# Design review of a minibinder against PqiC

The target was the membrane integrity-associated transporter subunit PqiC from Acidisoma.

Target sequence: MMISRRQFSVAALALAALPASCASPAPVLYTLAAVPGPVLSGGPRIVIVQDVGLAPYLDRKPIVRSSAGYQIAVETNNWWGETFSAMIGRVLVTELDQRLPDAQVFSESSTVSPQPQATVALTVTHFDRDASGAVALVAEIEVKRADGSVPPTVATLRFTAPATGKDVPSQVQAMSVALGQLADAIARTLAG

Starting binder sequence: MKFRVLREVDLEKALPNAELIESSIVDVDGEPWVGSLYLTEEGRYVLAAYRDGKPRAFELERID

Co-folded model of the target and the binder:
């Protein structure tokens, strides 16, 4: 004859009642990467890239994802690691130097700024994803020879580069490729 | 346009005075890369492919 025992489950609930804190992650910082392109011979030996102008909507730390449909969509936790205009100028100097091995390319703000044989001015007016998800870059450029032997080249240029995905690294990669395409065009203008 | 790959080349040496024709996503060793298709003054096609900084380049032959 089995005697049924009263079961008192004393669950010692060691509730460490830690609130599940939804802490915001620290921003991830990004840079454009220099993208190699066609190497050209000739052109001016000393080139100054002037400080880069930006459309105001781009002049921010959070990466702009898109500006389609009357909306400026920005990344909350994905930022540029430096002032975006300074980053573009720095990367562009590197890209032009790679494309023009007969030249020395300097930023206007460099403490070493020899007398230029040519200057490059640009304003970036658009630089984000279009409706297809590709990156579009629009820049107004002026390429000017110091001796005045030819008229300045003044143009509005548009470049696109596809992104491999919808995430931020894929956008930054596509933006880096598009900036390399702009560098190709500037280098060709300088060499030619 | 349809292409076949002839050989891998050095991007920096392969593209004097090349014109960018188009950009697309290309497959390189089973991975998606950003491709830039160039046409040289000599009429050669070169695909520059970009992923994570280090580029690869391929001379192509048009087949259509």

All structures and binding effects described here were computed, and none was measured.

## The binder's strands

The first variant carried tryptophan in place of the binder's Ala48, and its predicted binding trailed far behind that of the starting design. Ala48, on strand 4, had made no lasting contact with the target, and with tryptophan there the binder could not be placed reliably. The large ring may have been hard to accommodate among these particular neighbours, but there were no dependable contacts to show why. The starting design remained the running best.

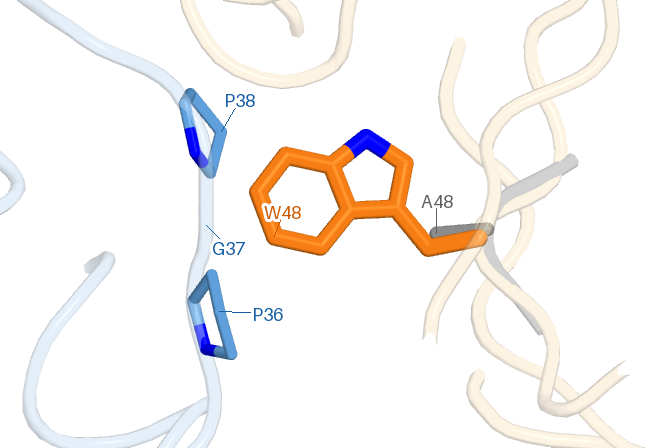
Tryptophan (orange) in place of the binder's Ala48 (gray), laid onto the earlier design's pose, with target residues Pro36, Gly37 and Pro38 in blue. Each close-up shows one of several predicted models, with close polar atoms joined by dashes; some don't hold up in repeat predictions, and the text doesn't count them.

With phenylalanine in place of Leu20, the binder was predicted to bind about as before. Both side chains, projecting from strand 2, rested against Gln181 on a target helix, so the aromatic ring found no new partner. The binder's Asn17 picked up a contact with target Leu40, to no evident benefit, and leucine was kept.

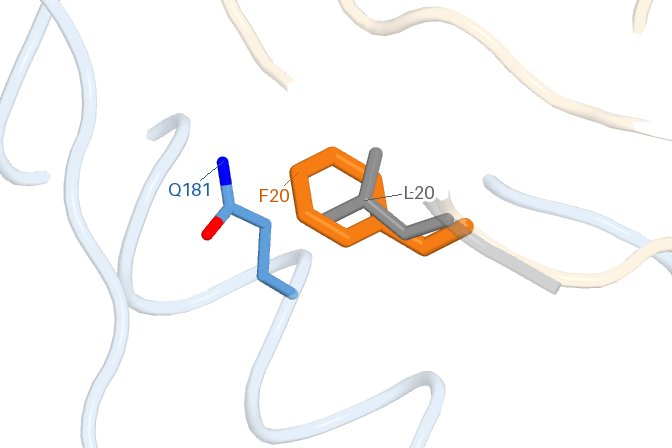
Phenylalanine in place of the binder's Leu20, shown with target Gln181.

Tyrosine in place of Ile25 was expected to reduce binding sharply relative to the running best. The isoleucine, also on strand 2, had lain against Pro162 and Thr164 in a target loop, whereas the tyrosine variant had no trustworthy bound arrangement. A compact, branched hydrocarbon plausibly suited the proline ring and threonine methyl group better than a long aromatic side chain with a polar tip. The edit was dropped.

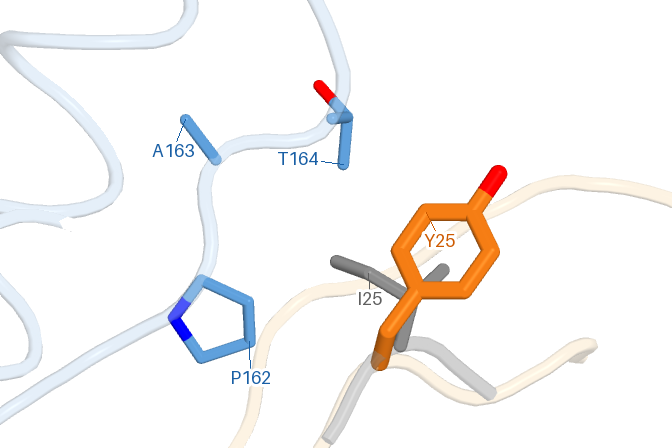
Tyrosine in place of the binder's Ile25, shown with target Pro162, Ala163 and Thr164.

Given valine in place of Pro55, the binder was modelled as binding the target more strongly. This strand 5 position met target Pro36 both before and after the edit, and the binder's Tyr50 now leaned on Pro36 as well. Valine favors strand geometry and has the backbone NH that proline lacks, so it may have helped this part of the sheet settle against the target loop. This variant became the running best.

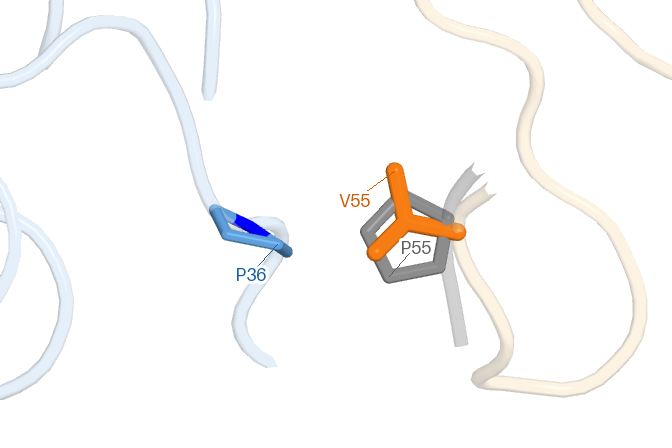
Valine in place of the binder's Pro55, shown with target Pro36.

## Charged positions on the binder

Predicted binding by the variant with glutamine in place of Asp52 fell short of that of the running best. Either residue, sitting in a binder loop, only grazed target Gln173, so the contacts did not explain the loss. Aspartate often stabilizes tight turns, and its shape or charge may have mattered to the loop itself. Asp52 stayed.

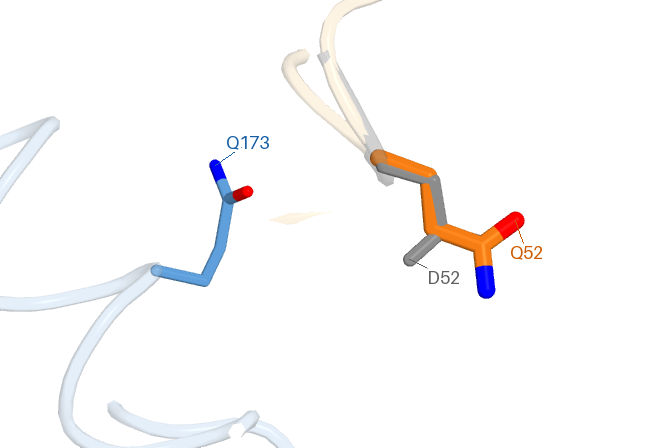
Glutamine in place of the binder's Asp52, shown with target Gln173.

After glutamate was put in place of Arg4, the binder was expected to hold the target much as before. Neither side chain at this strand 1 position made a persistent contact with the target, which probably explained why even a charge reversal mattered so little. The edit was not carried forward.

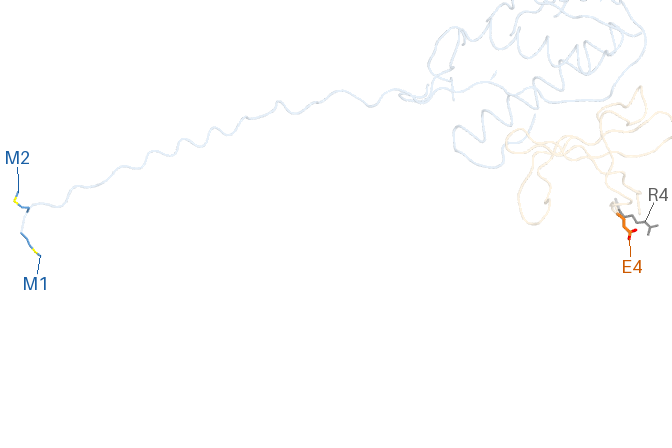
Glutamate in place of the binder's Arg4, shown with target Met1 and Met2.

## The target's Pro36 loop and the surface around Val177

With methionine in place of Leu11, binding was expected to stay level with the running best. Leucine in this binder loop had contacted target Pro36, and methionine reached both Pro36 and Gly37. The flexible, similarly sized hydrophobic side chain appeared to be an adequate substitute, although its extra reach brought no clear gain. Leu11 was retained.

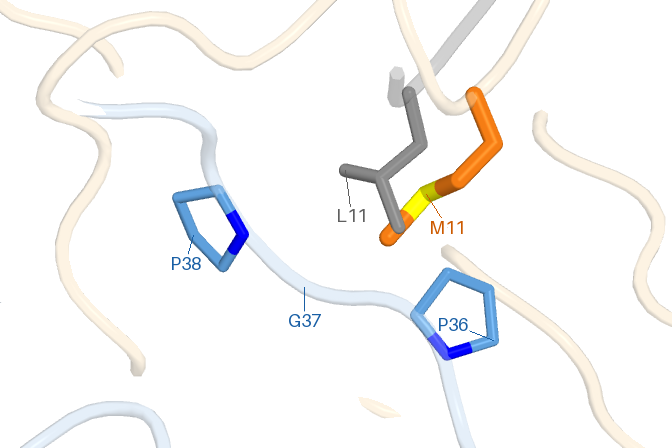
Methionine in place of the binder's Leu11, shown with target Pro36, Gly37 and Pro38.

Following a pair of edits, isoleucine in place of Ser24 and phenylalanine in place of Tyr50, the binder was predicted to bind about as strongly as before. Position 24 on strand 2 only brushed target Pro162 with either side chain. Tyr50 on strand 4 had sat against target Val35, Pro36 and Val177 and formed a hydrogen bond to the Pro36 backbone. Phenylalanine kept the contacts with the valines but lost those with Pro36. The hydroxyl therefore looked dispensable, though one edit could have masked the other. Neither was adopted.

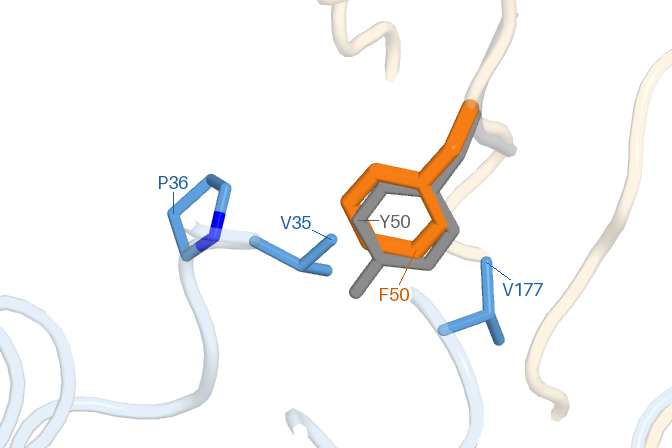
Phenylalanine in place of the binder's Tyr50, shown with target Val35, Pro36 and Val177.

Computed binding by the variant with leucine in place of Tyr50 fell far below that of the running best. Tyrosine had bridged Val35 and Pro36 of the target loop and Val177 of the target helix, but leucine gave no credible complex. Since phenylalanine had been tolerated, the likely cause was loss of the aromatic ring, whose length and flat face leucine could not reproduce. Tyr50 stayed.

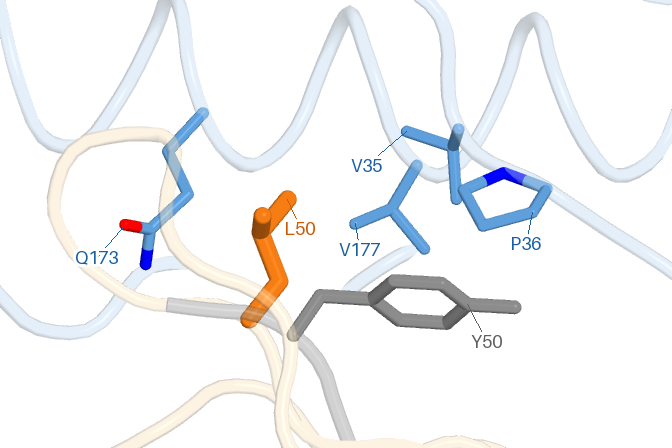
Leucine in place of the binder's Tyr50, shown with target Val35, Pro36, Gln173 and Val177.

With tryptophan in place of Val26 and phenylalanine in place of Val34, the binder was predicted to bind far more loosely. Val26 on strand 2 had had no stable target partner, while Val34 on strand 3 had nestled against target Pro162 and Val177. With both enlarged, the binder's position on the target became uncertain. Phenylalanine may have crowded the interface, or tryptophan may have disturbed the binder's sheet, but their effects could not be separated. Both edits were discarded.

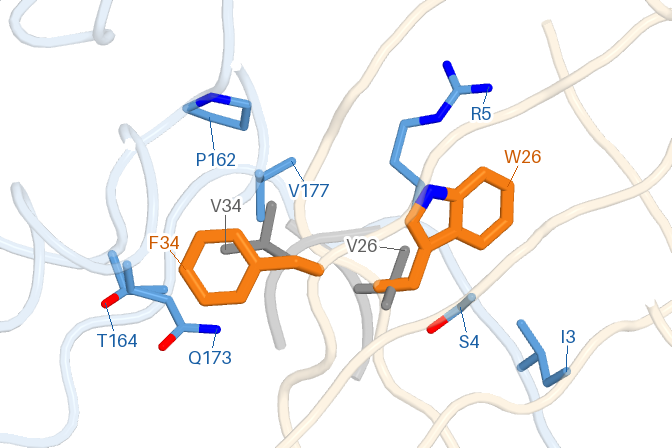
Phenylalanine in place of the binder's Val34 and tryptophan in place of its Val26, shown with target residues including Pro162, Thr164, Gln173 and Val177.

Tyrosine in place of Leu15, together with isoleucine in place of Val34, was expected to increase binding relative to the running best. Leu15, in a binder loop, had only skimmed target Pro38 and Val39. Tyrosine lay against Pro38, and its backbone formed a hydrogen bond with the backbone of Val39. Ile34 kept valine's contacts with target Pro162 and Val177 and added Gln173 and Ala174 on the helix.

Aromatic rings pair well with proline, and isoleucine extends valine by a carbon while keeping the branching that suits a strand. Either edit could thus have helped, and neither was tested alone. Both joined Val55 in the new running best.

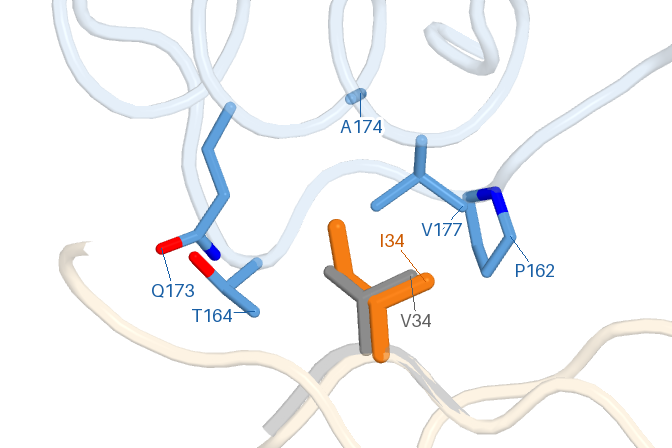
Isoleucine in place of the binder's Val34, shown with target Pro162, Thr164, Gln173, Ala174 and Val177.

## Along the target's Val35 to Val39 stretch

Given alanine in place of Leu11, the binder was modelled as binding more weakly. In the running best, leucine covered target Pro36 and Gly37, whereas alanine scarcely reached Pro36. The binder's Tyr15 lost its backbone hydrogen bond to target Val39, and the binder's Glu19 lost its packing and salt bridge with target Arg188. New contacts from binder Glu12, Tyr15 and Asn17 to target Pro36, Gly37 and Val39, respectively, did not compensate. A sizeable side chain at position 11 seemed to hold the surrounding loop in position, and leucine was kept.

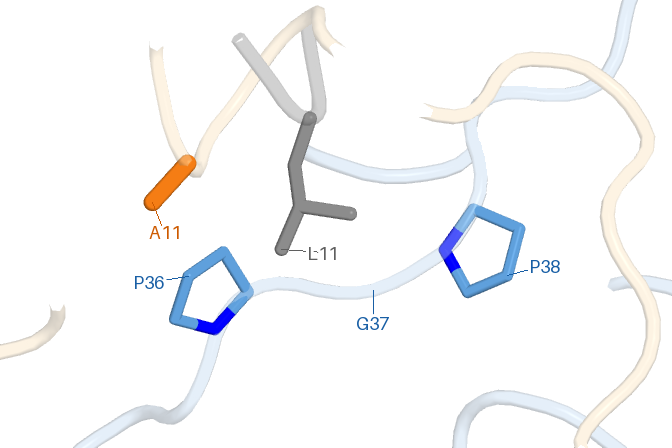
Alanine in place of the binder's Leu11, shown with target Pro36, Gly37 and Pro38.

Predicted binding by the variant with only phenylalanine in place of Tyr50 resembled that of the running best. The hydrogen bond to the target's Pro36 backbone disappeared, but the ring still met Val35 and Val177 and also rested on Pro36. Elsewhere, binder Ser23 gained contact with target Pro162, and binder Pro32 with target Thr164. Made alone, this edit strengthened the inference that the ring mattered more than the hydroxyl. The running best was unchanged.

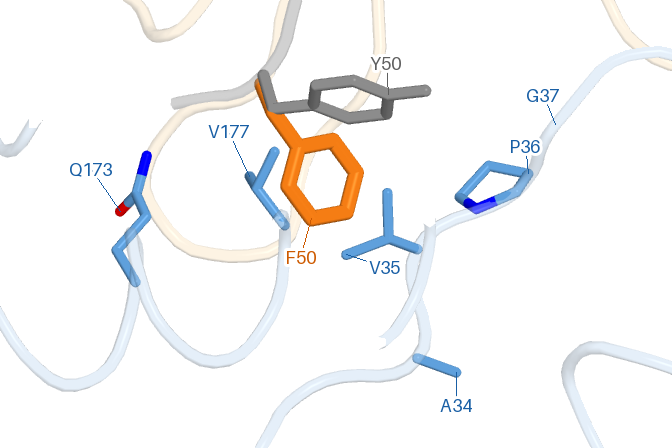
Phenylalanine in place of the binder's Tyr50, shown with target residues including Val35, Pro36, Gln173 and Val177.

After proline was put in place of Leu11, the binder was predicted to bind more loosely. Leucine's contacts with target Pro36 and Gly37 dwindled to a faint touch on Pro36. As with alanine, binder Tyr15 lost its hydrogen bond to target Val39 and binder Glu19 parted from target Arg188, although binder Pro32 gained contact with target Thr164. Proline may have strained the backbone, but insufficient reach was the simpler reading, since alanine had behaved similarly and methionine had been tolerated. The edit was dropped.

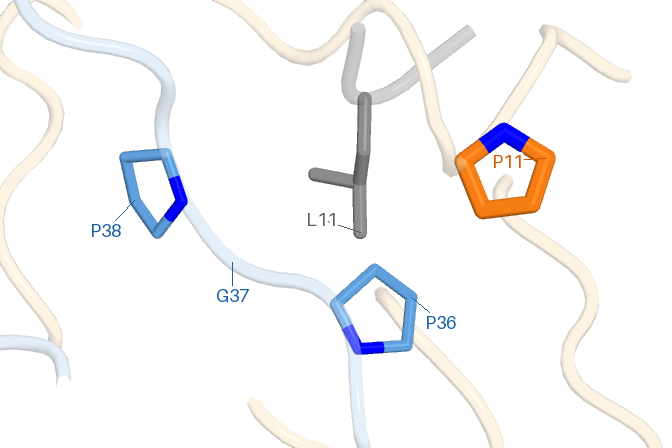
Proline in place of the binder's Leu11, shown with target Pro36, Gly37 and Pro38.

With tryptophan in place of Ala48, binding was this time expected to rise above that of the running best. Where alanine had made no lasting contact, the broad indole ring spread across target Pro36, Gly37 and Pro38, a stretch whose proline rings and exposed glycine backbone plausibly suited a flat aromatic face. Binder Leu11 gave up its contact with Gly37, and binder Ser23 gained a hydrogen bond to the backbone of target Thr160.

The same edit had been strongly disfavored in the starting design, which lacked Val55, Tyr15 and Ile34. One or more of these presumably made room for the ring or steadied a pose that could use it, though no variant showed which. Trp48 was kept.

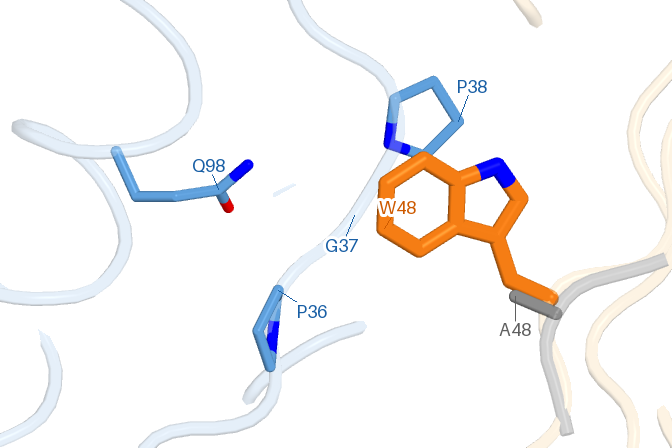
Tryptophan in place of the binder's Ala48, shown with target Pro36, Gly37, Pro38 and Gln98.

## The interface as a whole

The best design overall carried tyrosine in place of Leu15, isoleucine in place of Val34, tryptophan in place of Ala48 and valine in place of Pro55. Its predicted binding far surpassed that of the starting design, and its interface was modelled with confidence.

Final binder sequence: MKFRVLREVDLEKAYPNAELIESSIVDVDGEPWIGSLYLTEEGRYVLWAYRDGKVRAFELERID

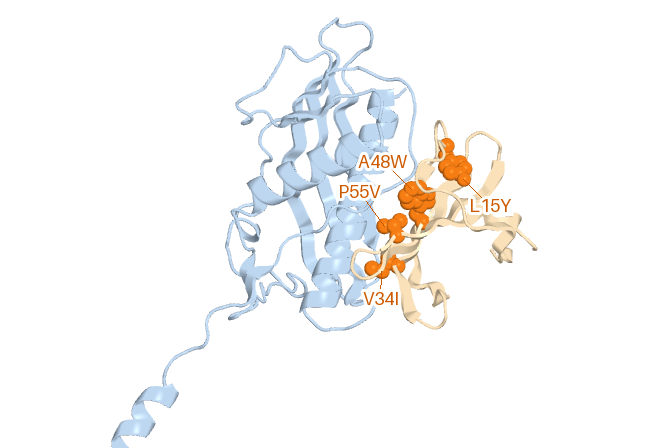
The whole final complex, with the target in pale blue, the binder in pale orange and the side chains that differ from the start as orange spheres.

The predictions favored a binder that covered the target's Val35 to Val39 loop with aromatic and aliphatic side chains. That meant valine at binder position 55 against target Pro36, and tyrosine or phenylalanine at 50 spanning target Val35 and Val177. Tyrosine at 15, on target Pro38, and isoleucine at 34, between target Pro162 and the helix, were favored as a pair. Tryptophan at 48 was favored only in the design that already held that pair and Val55.

Around this core, the predictions supported keeping binder Ile25 against target Pro162 and Thr164, aspartate at 52, and leucine or methionine at 11, although position 11 was not retested alongside Trp48. The final model also had polar links from binder Glu19 to target Arg188 and from binder Tyr38 to target Asp184, neither tested directly. The predictions disfavored alanine or proline at 11, tyrosine at 25, leucine at 50, glutamine at 52, and the combination of tryptophan at 26 with phenylalanine at 34.